The surface covered by the nanobody was a largely helical face of an anti-sigma factor from Saprospiraceae, where aromatic and aliphatic side chains lay among polar and charged ones. All structures were computed, and every effect on binding was judged from a model's assessment of the interface rather than measured.

The target sequence was: MKNIDKQEELQKQVGMYFDQALDPQSKDEFLQKVNSDPQYQQAFQHEQLMRDHIKKMIHRPGDPSQLIQAIKNQIGKEGA

The starting nanobody was: QVQLQESGGGLVQAGGSLRLSCAVSGSITSIINVDWYRQAPGKQRELVASLRSNGTTYYADSVKGRFTITRDNAKNTVYLQMNSLKPEDTAVYYCHALEVRTGGPFQLYRYWGQGTQVTVSS

Co-folded model of the target and the binder:
């Protein structure tokens, strides 16, 4: 179905955007779609939040948040 | 709304250094990245460097190892340190910011500075 193909292409474009793998013209076109198309907006927001959460948890080990510390405490008890 | 003001451009000899500044003012809490673009005469605007709010950086291949993007959160200013400059780095450099507001309807805003000229003589 064309809807499944569009969803796969959308997810590819969103991933490429955050990886800085879109050429400048394609990036501009993608951001225009994000600004006007709810499906692109949802995919953009979801990917941004996922990447921000993962990066924050991985790259700030000496600056623990309450959530990160709680997760580390729980994993340590189960893994040990 | 967000305003961007670039500074620090100028004339420099090849091999020299410049530091560009992009002062970000207005409501900045929803800015998710600040970027530097450049445009040489007769060429398309190209992404040079990007800094996301989570600290992730990106550099175009042509500037890797020579340019460094950083942020001073106390001054709400993003810097582009440009070392080992080459004549092909000559361009107008533009600061760009992307704001994404969430929690209600999704809203995306793009902001551009007016540009600062960098000229690298051989």
């Amino acid at each position: 179905m064309k809807n499944i193909d569009k969803q796969e292409e959308l997810q590819k474009q969103v991933g490429m955007y955050f990886d800085q793998a879109l050429d400048p013209q394609s990036k501009d076109e993608f951001l225009q779609k994000v600004n006007s198309d709810p499906q692109y907006q949802q995919a953009f927001q979801h990917e941004q939040l996922m990447r921000d959460h993962i990066k924050k948890m991985i790259h700030r080990p000496g600056d623990p948040s309450q959530l990160i510390q709680a997760i580390k405490n729980q994993i340590g008890k189960e893994g040990a | 709304q967000v305003q961007l003001q670039e500074s620090g451009g100028g004339l420099v000899q090849a091999g020299g250094s410049l530091r560009l500044s992009c002062a970000v003012s207005g409501s900045i809490t929803s800015i998710i990245n600040v970027d530097w673009y450049r445009q040489a005469p007769g060429k398309q605007r190209e992404l040079v460097a990007s800094l996301r709010s989570n600290g992730t950086t990106y550099y175009a291949d042509s500037v890797k190892g020579r340019f460094t993007i950083t942020r001073d959160n106390a001054k709400n200013t993003v810097y582009l340190q440009m070392n080992s400059l080459k004549p092909e780095d000559t361009a107008v450099y533009y600061c760009h910011a992307l704001e994404v507001r969430t929690g209600g309807p999704f809203q995306l805003y793009r902001y551009w500075g007016q540009g600062t000229q960098v000229t690298v003589s051989s």

Initially, the binder's CDR3 lay against target L31, V34, Q41, F44 and Q45 and formed a salt bridge with D28. CDR2 met target F18, Q20 and D52, while CDR1 reached F44 and Q48.

## Round 1: F106M/L108F

With F106M/L108F, the modelled complex appeared less stable than the starting one. In CDR3, F106 had rested against target V34, Q41 and Q45, and L108 against target L31 and V34. The variant could not be placed reliably, but both replacements were hydrophobic, suggesting that shape also mattered here.

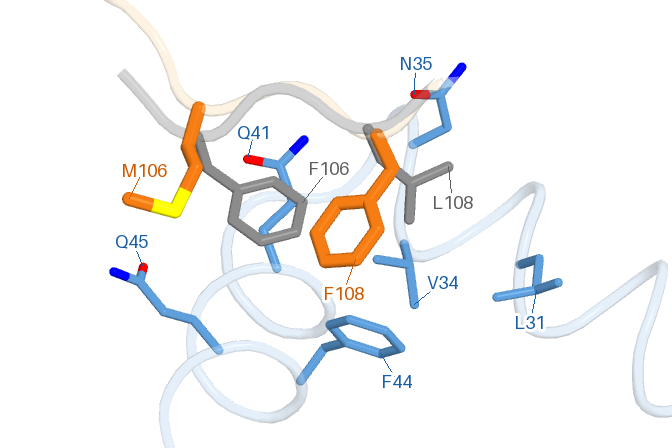
F106M/L108F laid onto the earlier pose near target L31, V34 and Q45, with old side chains gray, new ones orange and target residues blue. The close-ups each come from a single predicted structure, whose polar contacts are dashed; some don't hold up in repeat predictions, and the text doesn't count them.

## Round 2: R52K/L98A

R52K/L98A was predicted to make the binder less potent than the starting design. Binder R52 had contacted target F18 and paired with target D52, despite the like charge of nearby R51, while binder L98 grazed target Y17 and F44. Shorter side chains may have lost these contacts, though no dependable structure emerged.

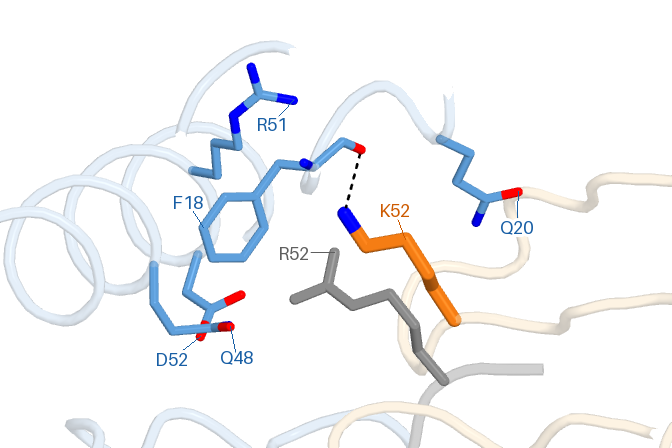
R52K beside target F18, R51 and D52.

## Round 3: Y58I/L98I

Y58I/L98I was probably indistinguishable from the start in predicted binding, and was not kept. Y58 in CDR2 had leaned on target Q20, and L98 in CDR3 was only marginally engaged. Isoleucine seemed tolerated, although its contacts remained uncertain.

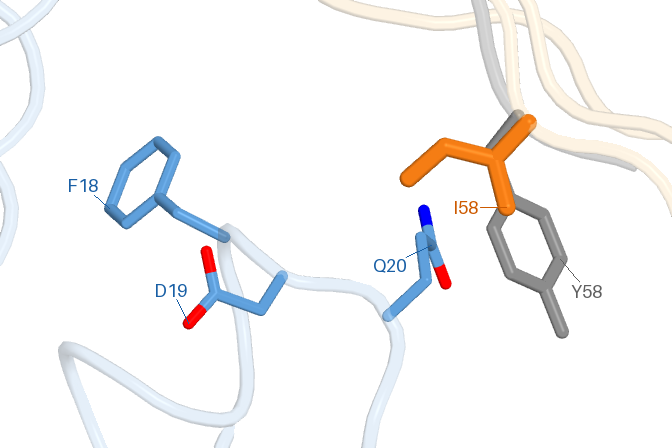
Y58I near target F18, D19 and Q20.

## Round 4: R52F/Y58H

Next to the starting design, R52F/Y58H was predicted to bind worse. It removed the charge that paired with target D52 and replaced the ring against target Q20 with a smaller, more polar one. Without a reliable pose, neither mutation could be singled out.

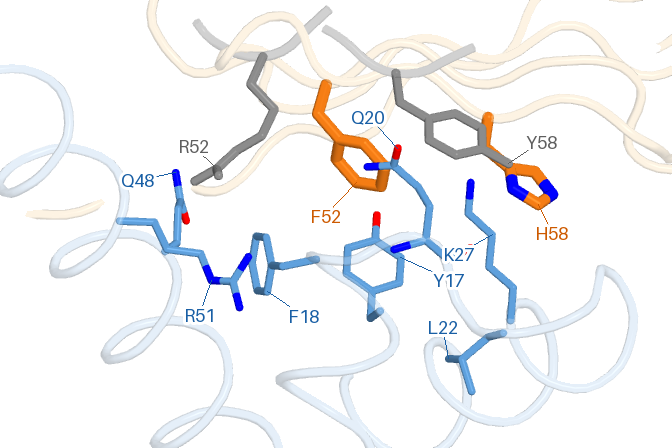
R52F/Y58H among target Y17, F18, Q20 and R51.

## Round 5: N54S/L108Y

Put simply, N54S/L108Y was expected to loosen the binder's hold. N54 in CDR2 had hydrogen-bonded to target D52, which serine might not reach. At binder position 108, tyrosine may have been too bulky for target L31 and V34, but its placement was unresolved.

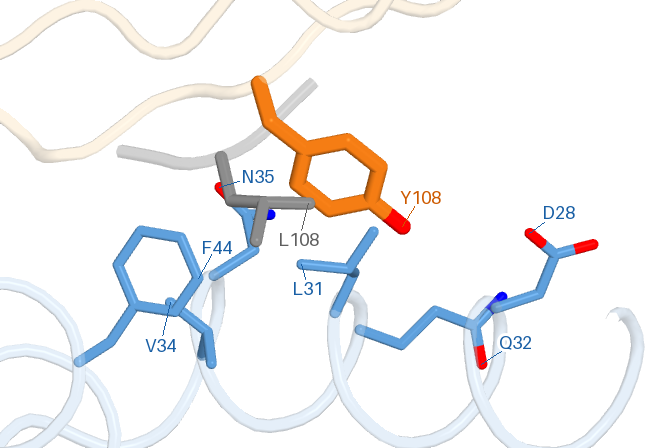
L108Y near target L31, V34 and N35.

## Round 6: S50Y/L108Y

Carrying S50Y/L108Y, the predicted complex seemed less stable than the starting one. S50 in CDR2 had only brushed target Q20, and neither new ring could be located confidently. Every variant with an aromatic at binder position 108 had fared worse, hinting that leucine better suited target L31 and V34.

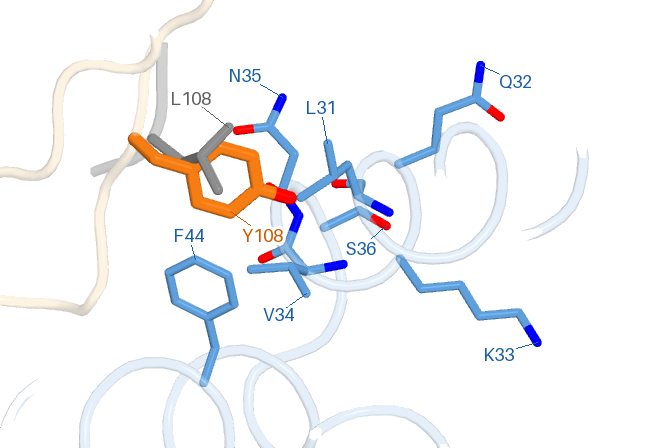
L108Y superimposed on the earlier pose, beside target L31, V34 and F44.

## Round 7: T56D/Y58F

T56D/Y58F was predicted to render the binder more potent, and became the best design so far. Where T56 in CDR2 had hardly reached target K55, D56 lay against it and formed a salt bridge. Binder F58 kept the contact with target Q20 without a hydroxyl. Elsewhere, binder S50 gained a hydrogen bond to target Q20, and binder L98 settled against target L31. The new charge pair was a plausible cause, though it was not tested alone.

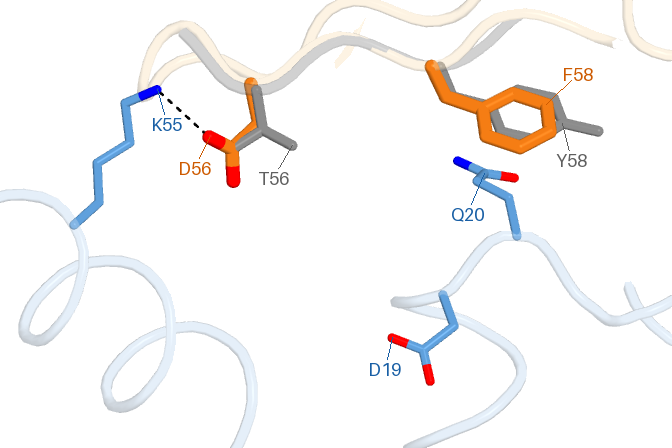
T56D/Y58F with target D19, Q20 and K55.

## Round 8: D56K/R110H

D56K/R110H was flagged in the prediction as probably far looser than the best design so far, and gave no trustworthy pose. Lysine put a positive charge where the binder had paired with target K55. Histidine, short and mostly neutral, was unlikely to preserve the salt bridge from binder R110 to target D28.

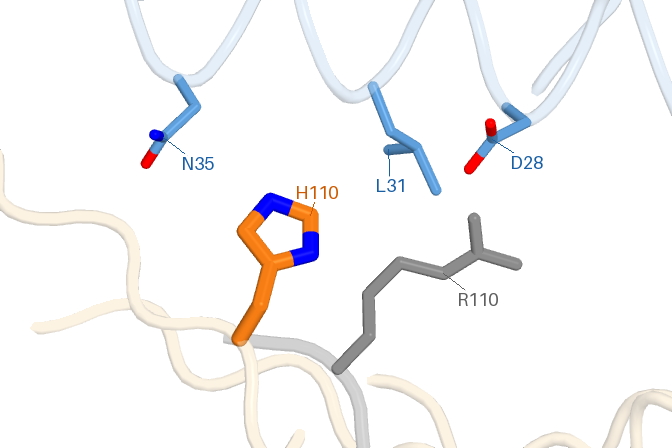
R110H near target D28, L31 and N35.

## Round 9: N33L/G55R

Compared with the best design so far, N33L/G55R was computed to bind far worse. N33 in CDR1 had lightly touched target Y17, as G55 in CDR2 had target K55. These slight contacts did not explain the loss, and the new ones were uncertain; charge repulsion or an altered loop shape was possible.

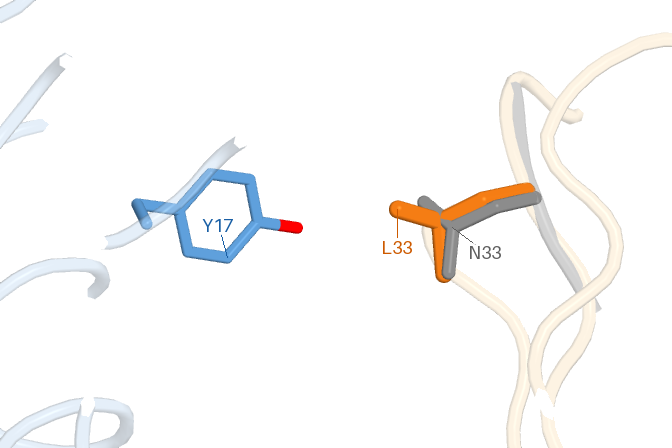
N33L overlaid on the earlier pose beside target Y17.

## Round 10: R52F/Q107K

In short, R52F/Q107K made the modelled binder stick far more tightly, and both mutations were carried forward. By then, binder R52 contacted target F18 but no longer paired with target D52. Phenylalanine spread across target Y17, F18 and Q20, while binder position 107 remained barely in reach of target N35. Binder D35 also gained a salt bridge to target K27, and binder S50 and F106 packed against target Q20 and F44, respectively.

An uncharged ring plausibly suited this aromatic patch. Since R52F had also appeared in the poorer variant of round 4, any benefit seemed to depend on the accompanying residues.

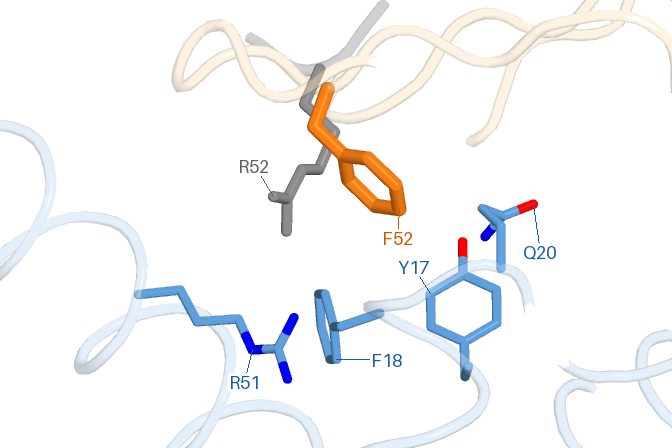
R52F among target Y17, F18, Q20 and R51.

## Round 11: G55R/R110K

With G55R/R110K, the computed complex looked less stable than the best design so far. Binder K110 retained the salt bridge to target D28 and the contact with L31, and binder R55, like glycine, only skimmed target K55. The contacts left the decline unexplained, although both variants containing G55R had now lost ground.

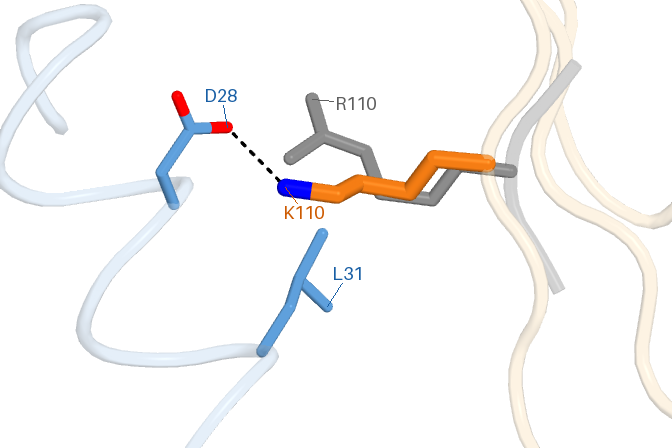
R110K beside target D28 and L31.

## Round 12: S50F/T102P

S50F/T102P was expected to leave the binder far less potent than the best design so far. Binder S50 had fitted against target Q20, whereas T102 in CDR3 had no persistent contact. A ring may have crowded the interface, or proline distorted the loop; the structure was too uncertain to tell.

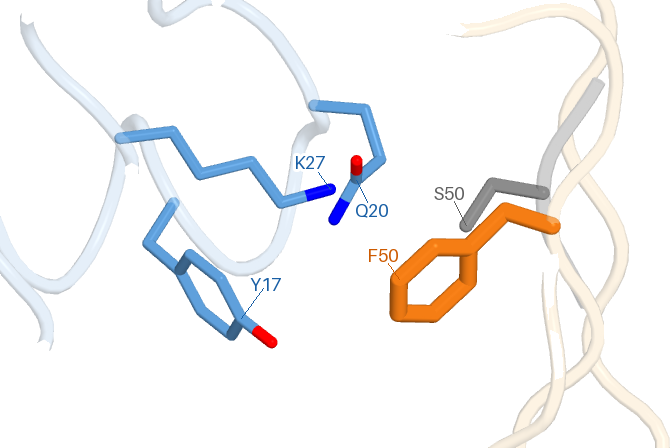
S50F near target Y17, Q20 and K27.

## Round 13: D35E/L98V

D35E/L98V probably matched the best design so far in predicted affinity, and was not adopted. The longer E35 in CDR1 kept the salt bridge to target K27 and added a hydrogen bond to Q20. However, binder V98 only grazed target Y17 and L31, and binder I32 lost its contact with target Q48. Gains and losses may have cancelled.

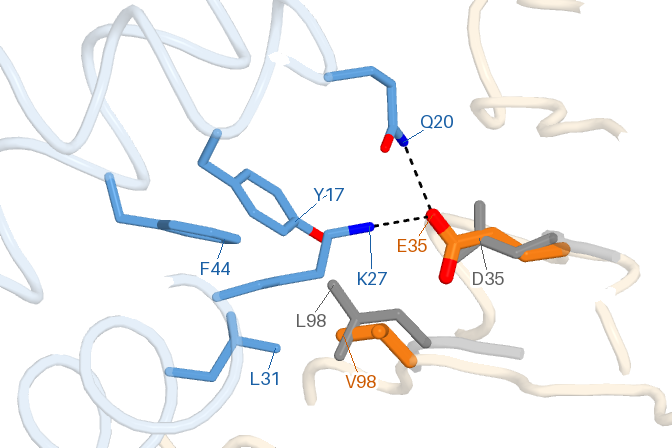
D35E/L98V with target Y17, Q20, K27 and L31.

## Round 14: D56S/R110H

Against the best design so far, D56S/R110H was predicted to bind far worse, with no reliable pose. It removed the charges that paired with target K55 and D28. Unlike round 8, it involved no charge reversal, suggesting that repulsion was not needed for a large loss.

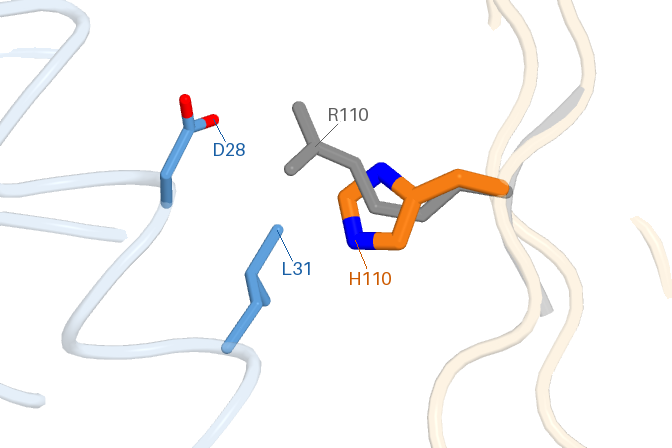
R110H laid onto the earlier pose near target D28 and L31.

## Round 15: D56R/V100F

Simply stated, D56R/V100F greatly weakened the binder's predicted grip. Arginine replaced the acidic partner of target K55 with a like charge. In CDR3, phenylalanine added bulk where V100 had lightly met target F44 and Q48. Either could have contributed, and the variant's contacts could not be established.

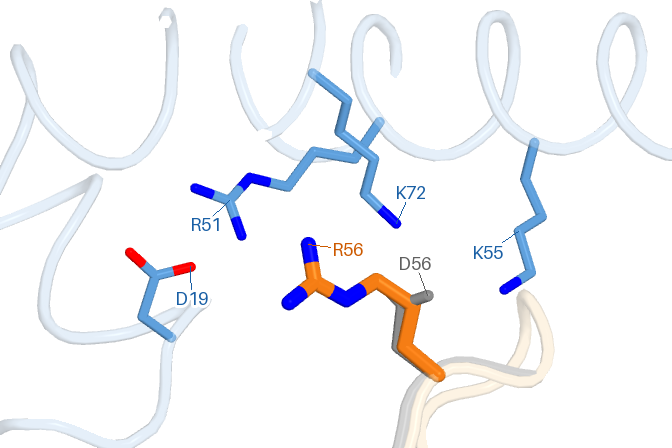
D56R superimposed on the earlier pose near target D19, R51 and K55.

## Round 16: S30G/V100S

Carrying S30G/V100S, the modelled complex appeared more stable than the best design so far, which it replaced. Position 30 in CDR1 had no steady contact before or after, and S100 gave up valine's faint contacts with target F44 and Q48.

Elsewhere, target Y17 gained a hydrogen bond from binder N33 and packing from binder L98. The salt bridge from binder D35 to target K27 disappeared, as did contacts of binder N54 and L108 with target K55 and N35, respectively. The benefit was presumably indirect, perhaps through resettling of the loops.

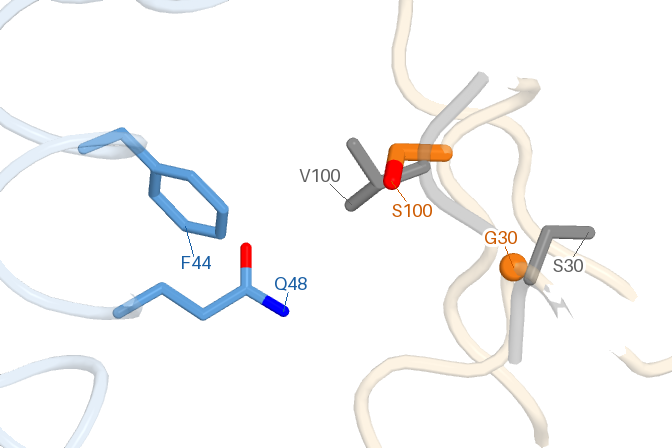
S30G/V100S with target F44 and Q48.

## Round 17: D56N/L98V

D56N/L98V was computed to render the binder far less potent than the best design so far. Asparagine, similar to aspartate in size but neutral, lost the salt bridge and scarcely reached target K55. Valine only brushed target Y17 and L31, where leucine had packed. Because L98V had been tolerated in round 13, albeit in another background, the missing charge seemed the likelier cause.

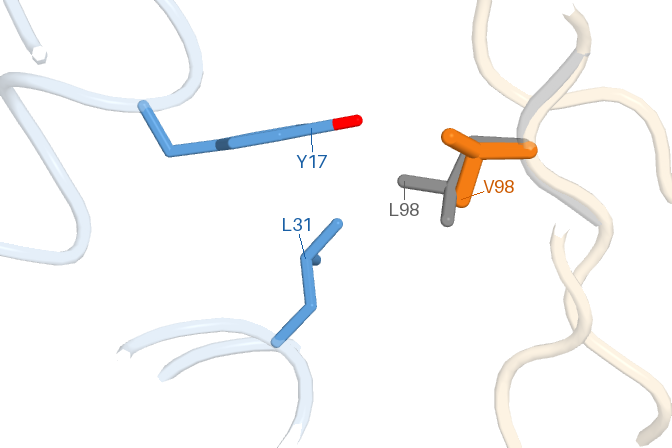
L98V near target Y17 and L31, with the old binder laid onto the new pose.

## Round 18: S50N/F52Y

The prediction marked S50N/F52Y as probably far looser than the best design so far. Binder N50 still touched target Q20 but lost serine's hydrogen bond. Binder Y52 stayed against target F18 and Q20 and hydrogen-bonded to Q20 and the Y17 backbone, yet no longer packed against Y17. The binder also shifted, suggesting that the larger side chains disturbed a close fit, a cost the new hydrogen bonds did not repay.

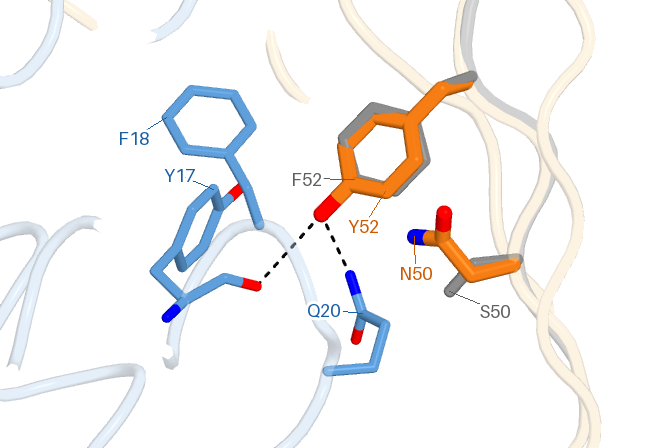
S50N/F52Y near target Y17, F18 and Q20, with the old binder overlaid on the new pose.

## The resulting design

The best design overall came from round 16 and carried S30G/R52F/T56D/Y58F/V100S/Q107K. It was predicted to bind far better than the start, with moderate confidence in its interface.

Its sequence was: QVQLQESGGGLVQAGGSLRLSCAVSGSITGIINVDWYRQAPGKQRELVASLFSNGDTFYADSVKGRFTITRDNAKNTVYLQMNSLKPEDTAVYYCHALESRTGGPFKLYRYWGQGTQVTVSS

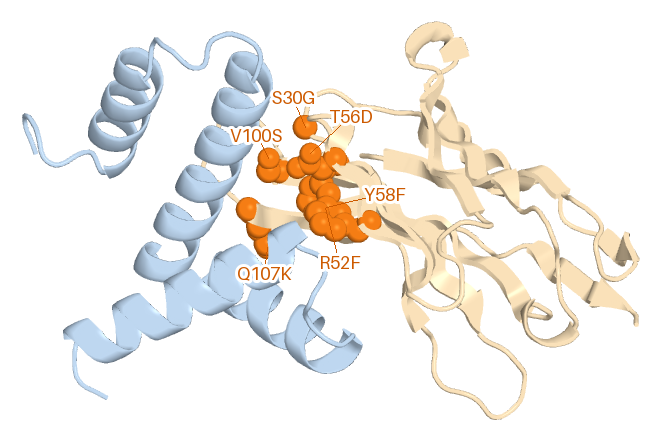
The whole final complex, with the target pale blue, the binder pale orange and side chains that differ from the start as orange spheres.

The predictions favored hydrophobic packing supported by complementary charges, although paired mutations left each residue's role an inference. Binder F52 and F58 covered the target stretch from Y17 to Q20, where small polar N33 and S50 in the binder supplied hydrogen bonds. Binder L98 lay against target Y17 and L31, while binder I32, F106 and L108 gathered around target F44. The preferred charges were an acid at binder position 56, facing target K55, and arginine at 110, facing target D28.

The changes to avoid, on these predictions, were removing those charges, enlarging binder S50, and placing arginine at binder position 55 or an aromatic at 108. Extra hydrogen bonds brought no predicted gain when packing was lost alongside them.